Recognition of a bacterial glutaredoxin by a minibinder

A leucine sits in a surface loop of bacterial glutaredoxin, offering a partner both a nonpolar side chain and a backbone free to form hydrogen bonds. This protein is the target here, and its partner is a 79-residue minibinder. All structures and binding outcomes below come from computation, and none has been measured.

Target sequence: MDLDVKMLGPGCRKCIEITNSIRQVIEENKIKAQIEQISSIDEIAEFGVLSTPAIVIGGDVKCVGRVPDRSEILSWLKKR

Starting binder: GEPLRRYRLTVLEPEPDDDRPDLILIPREPGPLSDEEIRRRLRENGYPAEGRFTEVEVRLSRSIARRLERQAARALGLQ

Backbone model:
């Protein structure tokens, strides 16, 4: 059963950095997860977030408008 | 679900910065603030305020639109 991870944002450097960090944490901890980039303004707005980048894990918005550190990412991926 | 309604959003695309948002989504309604007033309020409230504004129309449920409105009100110092 894979966790659903959505990266909300226009696909800029921050989005790439966050995605790479999430992927690395997934690999290091052998977590089964799928990452999807959401870049459409319509779709981003439907999550009800004021700003990007935003990270949604398991349907829950985990952070908005900043780049999280790796310990935060790990905590979100392990807490489900 | 809830019926979708049409909303106009002002989209600010700030200059790149590692610790600042890429996009800020501001509902145009209620209160027709000018772009320059939006910048001033964002700046006063600690948000990125420089960058390019565009307008988009989106379809949102009322509950999602209200969530955006509350966040925008805090960012603009309207509460």
């Amino acid at each position: 059963m894979d966790l659903d991870v959505k990266m909300l944002g226009p696909g800029c450097r921050k989005c790439i950095e966050i995605t790479n960090s999430i992927r690395q944490v997934i690999e290091e901890n052998k977590i089964k997860a799928q990452i999807e980039q959401i870049s459409s303004i319509d779709e981003i707005a439907e999550f009800g977030v004021l700003s990007t980048p935003a990270i949604v894990i398991g349907g829950d918005v985990k952070c908005v408008g900043r780049v999280p550190d790796r310990s935060e990412i790990l905590s979100w991926l392990k807490k489900r | 679900g809830e019926p979708l309604r049409r909303y106009r959003l002002t989209v600010l695309e700030p200059e790149p910065d590692d610790d600042r948002p890429d996009l800020i989504l501001i509902p145009r309604e209620p209160g027709p603030l000018s772009d320059e007033e939006i910048r001033r309020r964002l700046r006063e409230n600690g948000y990125p305020a420089e960058g390019r504004f565009t307008e988009v129309e989106v379809r949102l449920s009322r509950s999602i639109a209200r969530r955006l409105e509350r966040q925008a009100a805090r960012a603009l110092g309207l509460q």

The leucine is the target's Leu50, and binder residues Ile24, Tyr47 and Gln71 surround it. The binder's Asp22 and Leu23 pair their backbones with target Thr52, as its Leu25 does with Leu50. Its third strand and second helix cover the target's surface from Asp42 to Val49. Each design is made from, and compared with, the best so far, called the template.

Ala72→Val, in the binder's second helix, weakens the modelled interaction. Either side chain only grazes target Leu50, so the contacts do not explain the loss. Valine's branched shape may suit the helix less well.

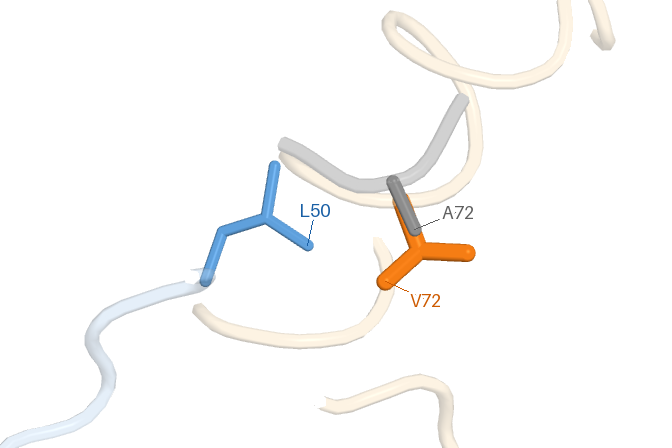
Ala72→Val beside target Leu50, with the old side chain gray, the new one orange and the target's residues blue. These views use one predicted model apiece and draw its polar contacts as dashes; some don't hold up in repeat predictions, and the text doesn't count them.

With Asp19→Glu + Leu23→Phe + Leu25→His, the modelled interaction gets weaker. The longer Glu19 reaches from its loop to form a salt bridge with target Arg13. However, Phe23 loses leucine's packing against target Pro10 and Thr52, His25 leaves target Ala45, and both lose their backbone pairing. The rings may fit too poorly to let the backbones meet.

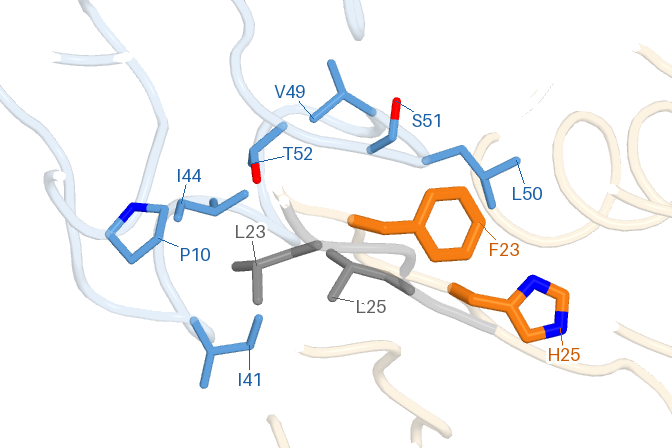
Leu23→Phe + Leu25→His near target Pro10, Ile41, Leu50 and Thr52.

Asp22→Tyr strengthens the modelled interaction, and this design becomes the template. The loop aspartate lay against target Pro10, Cys12 and Thr52, with a salt bridge to Lys14 and a backbone bond to Thr52. Tyrosine gives these up to rest on target Pro53, while binder Pro14 meets target Pro10 and binder Pro21 shifts to target Lys14 and Ile18. Aromatic rings stack well on proline, which may help the loop settle into a more favorable arrangement.

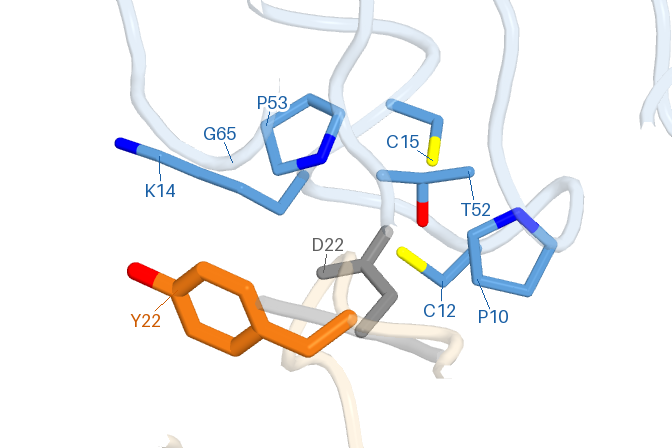
Asp22→Tyr among target Pro10, Cys12, Lys14, Thr52 and Pro53.

Thr54→Arg leaves the modelled interaction about the same, and the template stands. Threonine at this third-strand position has no lasting contact with the target, and arginine merely brushes its Ile41.

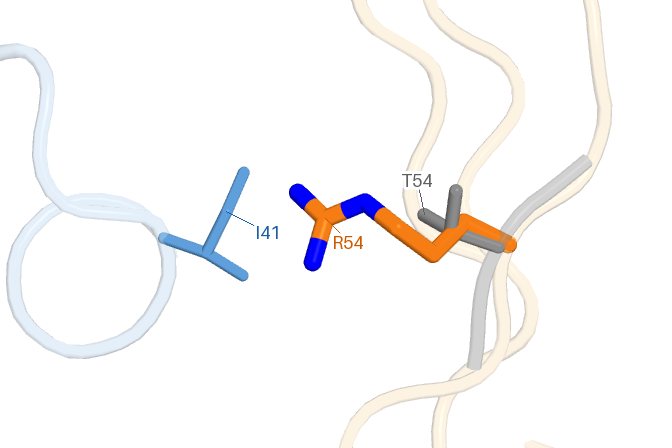
Thr54→Arg near target Ile41.

Tyr22→Thr + Leu25→Met + Arg67→Lys makes the modelled interaction far weaker. Thr22 recovers backbone pairing with target Thr52 but abandons Pro53. In the second strand, Met25 loses leucine's contacts with target Ile41, Ile44 and Ala45, along with the backbone bond to Leu50. Lys67 stays against target Gly48 as arginine did, so the first two swaps are the likelier causes.

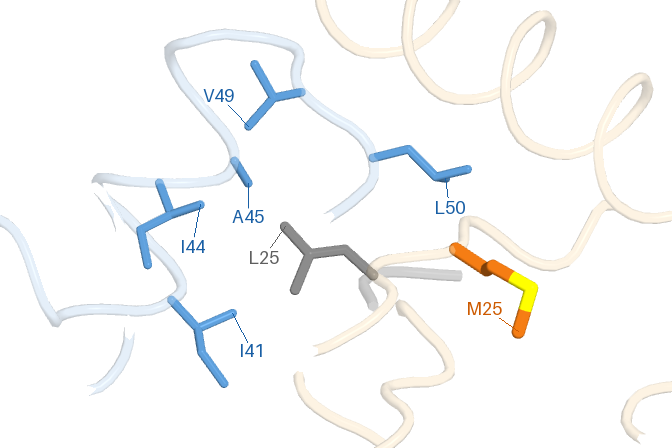
Leu25→Met facing target Ile41, Ile44, Ala45 and Leu50.

After Leu4→Arg + Arg28→Gln + Thr54→Arg, the modelled interaction is stronger, and all three swaps enter the template. Arg4 forms a salt bridge with target Glu46 from a loop position where leucine made no steady contact. Position 28 stays off the interface, and Arg54 again only skims target Ile41. The new charge pair is a plausible reason for the gain, though it is never tested alone.

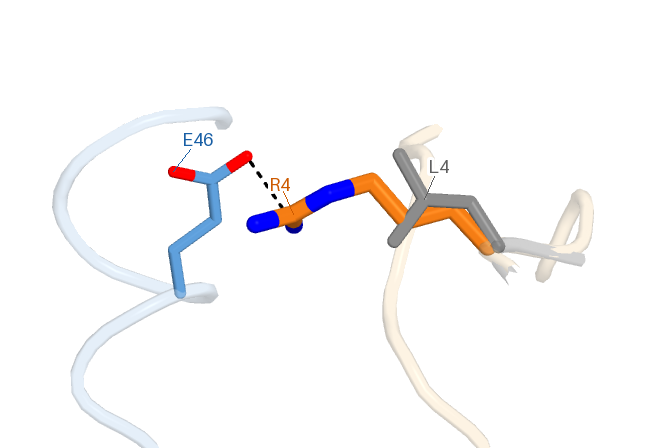
Leu4→Arg and target Glu46.

Pro21→Met + Leu60→Asn + Gln71→Tyr gives a much weaker modelled interaction. The binder cannot be placed reliably, so its new contacts are unknown. In the template, Pro21 touches target Lys14, Ile18 and Pro53, Leu60 covers target Ala45 and Glu46, and Gln71 hydrogen-bonds to the target backbone at Gly48 and Leu50. Loop rigidity, nonpolar packing and polar anchoring may all suffer together.

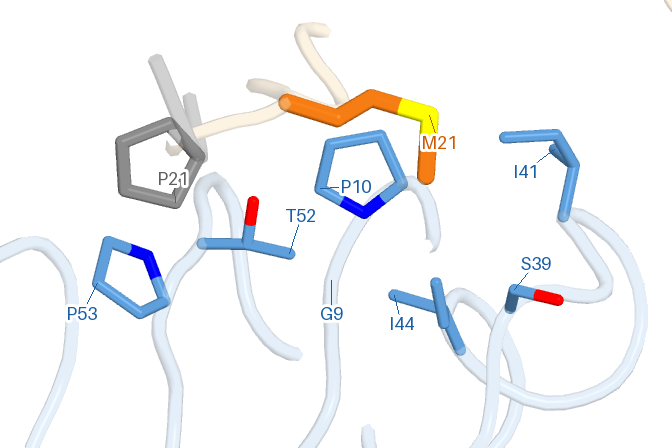
Pro21→Met, with the variant laid onto the earlier design's pose, near target Pro10, Thr52 and Pro53.

Arg74→Glu makes little difference to the modelled interaction and is not kept. Neither residue at this second-helix position engages the target, which probably explains why reversing the charge is tolerated.

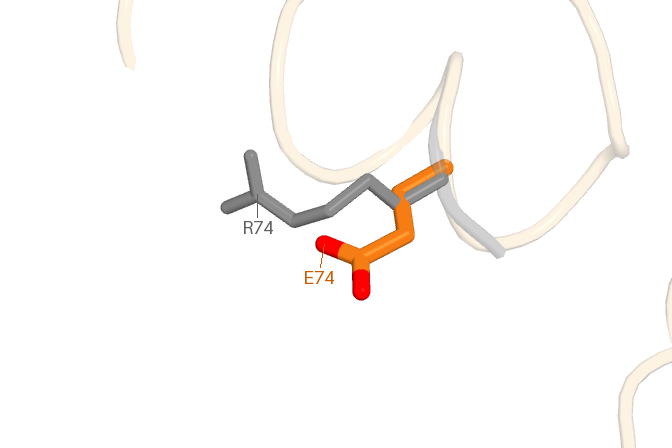
Arg74→Glu, with no target residue close enough to draw.

With Ile24→Val + Tyr47→Trp + Val58→Ala, the modelled interaction weakens sharply. Val24 and Trp47 still lie against target Leu50, and the larger ring also reaches Ser51, but Ala58 nearly loses valine's contact with target Asp42. Shortening two strand residues may loosen the fit, although a cost from the bulky tryptophan cannot be excluded.

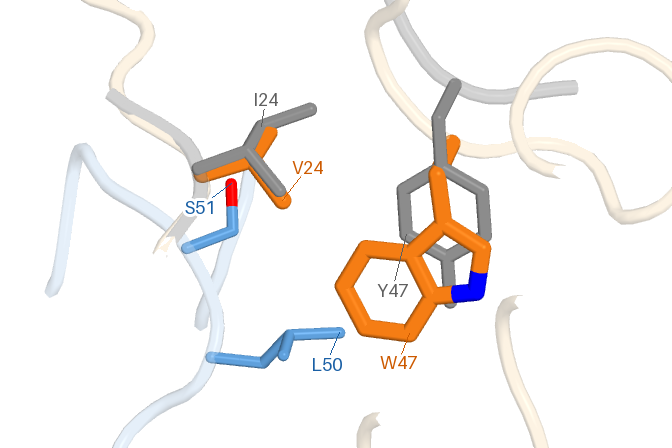
Tyr47→Trp + Ile24→Val around target Leu50 and Ser51.

Leu23→Lys + Arg59→Pro + Leu68→Ile greatly weakens the modelled interaction. Lys23 still touches target Ile41, but loses the packing with Pro10 and Thr52 and the backbone pairing with the latter. Ile68 exchanges target Val49 for Ala45, while position 59 remains marginal. A charge probably suits leucine's nonpolar niche poorly, and proline, lacking a backbone NH, may also disturb the third strand.

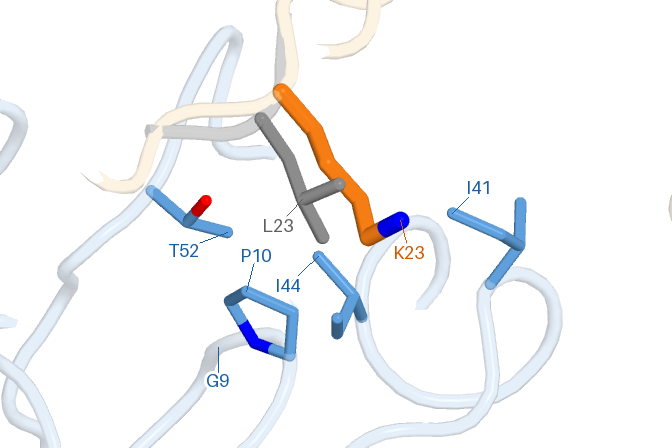
Leu23→Lys among target Pro10, Ile41, Ile44 and Thr52.

The design carrying Asp19→Met + Arg67→Lys + Ala75→Gly has a far weaker modelled interaction. Met19 settles against target Arg13, Lys67 keeps target Gly48, and Gly75 loses alanine's faint touch on target Leu50. Elsewhere, binder Pro21 leaves target Ile18 and Pro53, and binder Tyr47 leaves Leu50. These indirect losses may outweigh the new contacts, and glycine could also loosen the second helix.

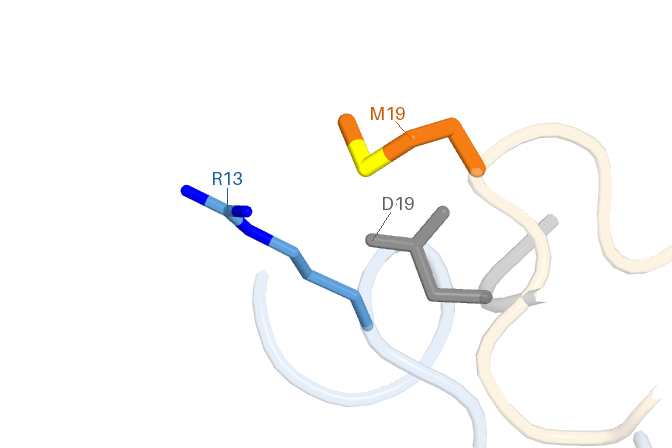
Asp19→Met beside target Arg13, with the old binder laid onto the new pose.

Pro30→Leu + Glu44→Arg + Glu69→Arg yields a stronger modelled interaction and becomes the template. These positions, in a loop and the two helices, make no steady target contact before or after. Binder Pro21 even parts from target Ile18, and binder Leu68 from target Gly48 and Val49, so contacts do not account for the gain. The added positive charge might complement the target's Asp42 and Glu46 from a distance.

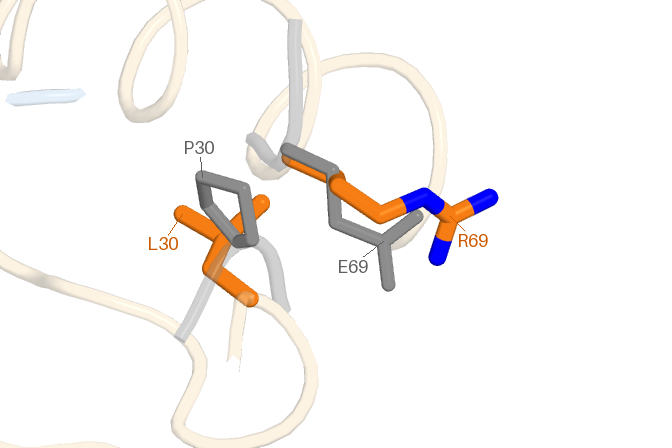
Pro30→Leu + Glu69→Arg, with no target residue near enough to show.

Under Pro14→Asp + Ile24→Ala + Arg59→Lys, the modelled interaction becomes much weaker. Asp14 loses proline's contact with target Pro10, and Ala24 scarcely reaches target Leu50, where isoleucine packed. Position 59 stays peripheral, but binder Pro21 lets go of target Thr52 and Pro53. The removal of nonpolar surface at positions 14 and 24 is a likely explanation.

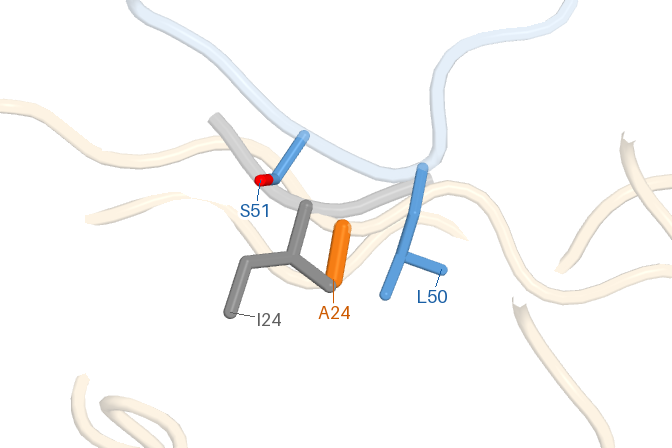
Ile24→Ala next to target Leu50 and Ser51.

Pro21→Leu + Ile24→Met + Leu60→Tyr leaves the modelled interaction far weaker. Leu21 keeps a backbone hydrogen bond to target Thr52 but loses proline's fit against Lys14 and Pro53. Met24 hardly meets target Leu50, whereas Tyr60 preserves the contacts with target Ala45 and Glu46. Since the replacements at 21 and 24 are still nonpolar, shape and rigidity seem to matter there.

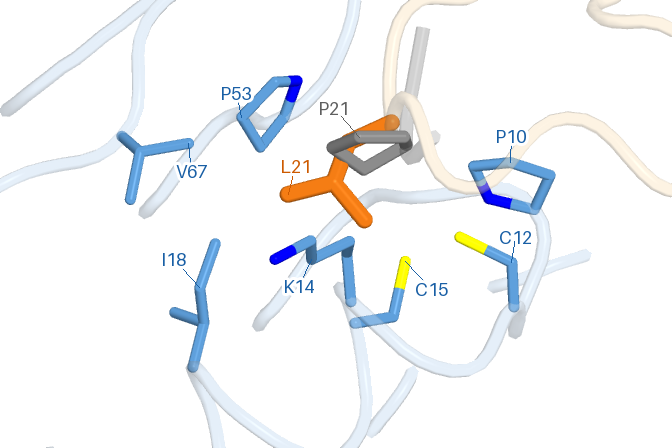
Pro21→Leu near target Cys12, Lys14, Ile18 and Pro53.

Tyr47→Val + Val58→Lys + Ile64→Ser weakens the modelled interaction severely. No dependable arrangement of the complex emerges, leaving only the old contacts to read: Tyr47 on target Leu50, Val58 on target Ile41, Asp42 and Ala45, and Ile64 on target Glu46. Smaller or more polar side chains plausibly undermine this packing.

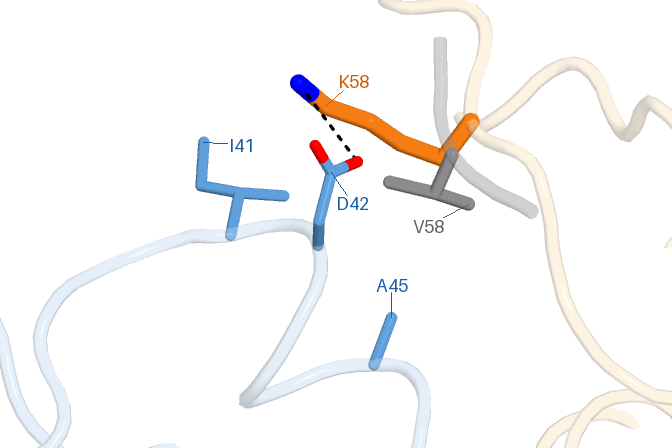
Val58→Lys with target Ile41, Asp42 and Ala45.

With Arg54→Val + Gln71→Lys + Ala75→Thr, the modelled interaction gets weaker. Lys71 keeps the hydrogen bond to target Gly48 but loses both bond and packing at Leu50, perhaps because lysine can only donate hydrogen bonds where glutamine can also accept. Val54 no longer brushes target Ile41. Thr75 and binder Leu25 now press on Leu50, but binder Ile24 and Tyr47 withdraw from it.

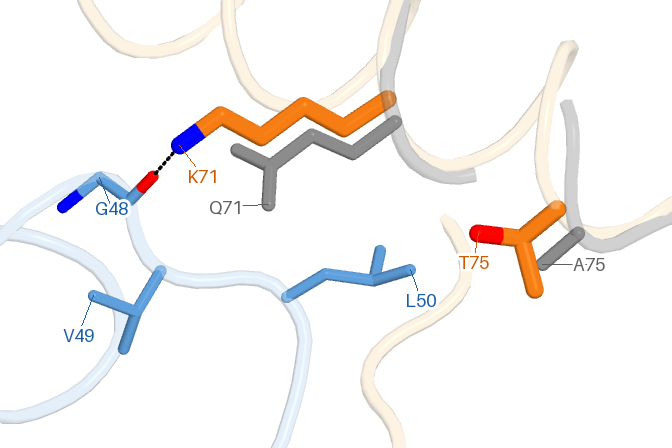
Gln71→Lys + Ala75→Thr along target Gly48, Val49 and Leu50.

The best design overall carries Leu4→Arg + Asp22→Tyr + Arg28→Gln + Pro30→Leu + Glu44→Arg + Thr54→Arg + Glu69→Arg. Its modelled interaction is far stronger than that of the starting binder, and its interface is predicted with confidence.

Final binder: GEPRRRYRLTVLEPEPDDDRPYLILIPQELGPLSDEEIRRRLRRNGYPAEGRFREVEVRLSRSIARRLRRQAARALGLQ

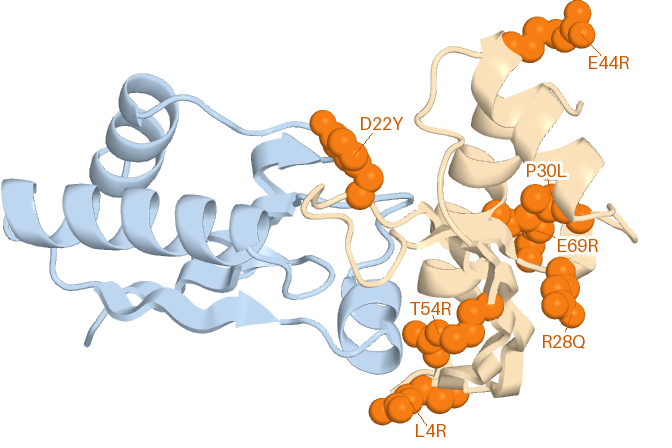
The whole final complex, with the target pale blue, the binder pale orange and side chains that differ from the start as orange spheres.

The predictions favor a binder that pairs its backbone with target Leu50 and Thr52 and surrounds those bonds with closely fitting nonpolar groups. On the binder, that means leucines at 23 and 25, Ile24 and Tyr47 against Leu50, and the amide of Gln71 on the same target loop. Binder Val58, Leu60 and Ile64 cover the adjacent target helix, where Arg4 pairs with target Glu46. In the binder's loop, the predictions favor prolines at 14 and 21 and a tyrosine at 22 resting on target Pro53, the only gain traced to a single swap.

They disfavor rings at binder positions 23 and 25, charge at 14, 23 or 58, smaller or more flexible residues at 24, replacement of Gln71, and valine at 72. Except for the last, these cautions are inferred from combined swaps. New contacts with target Arg13, at the rim, do not rescue predicted binding in designs that lose packing at the center.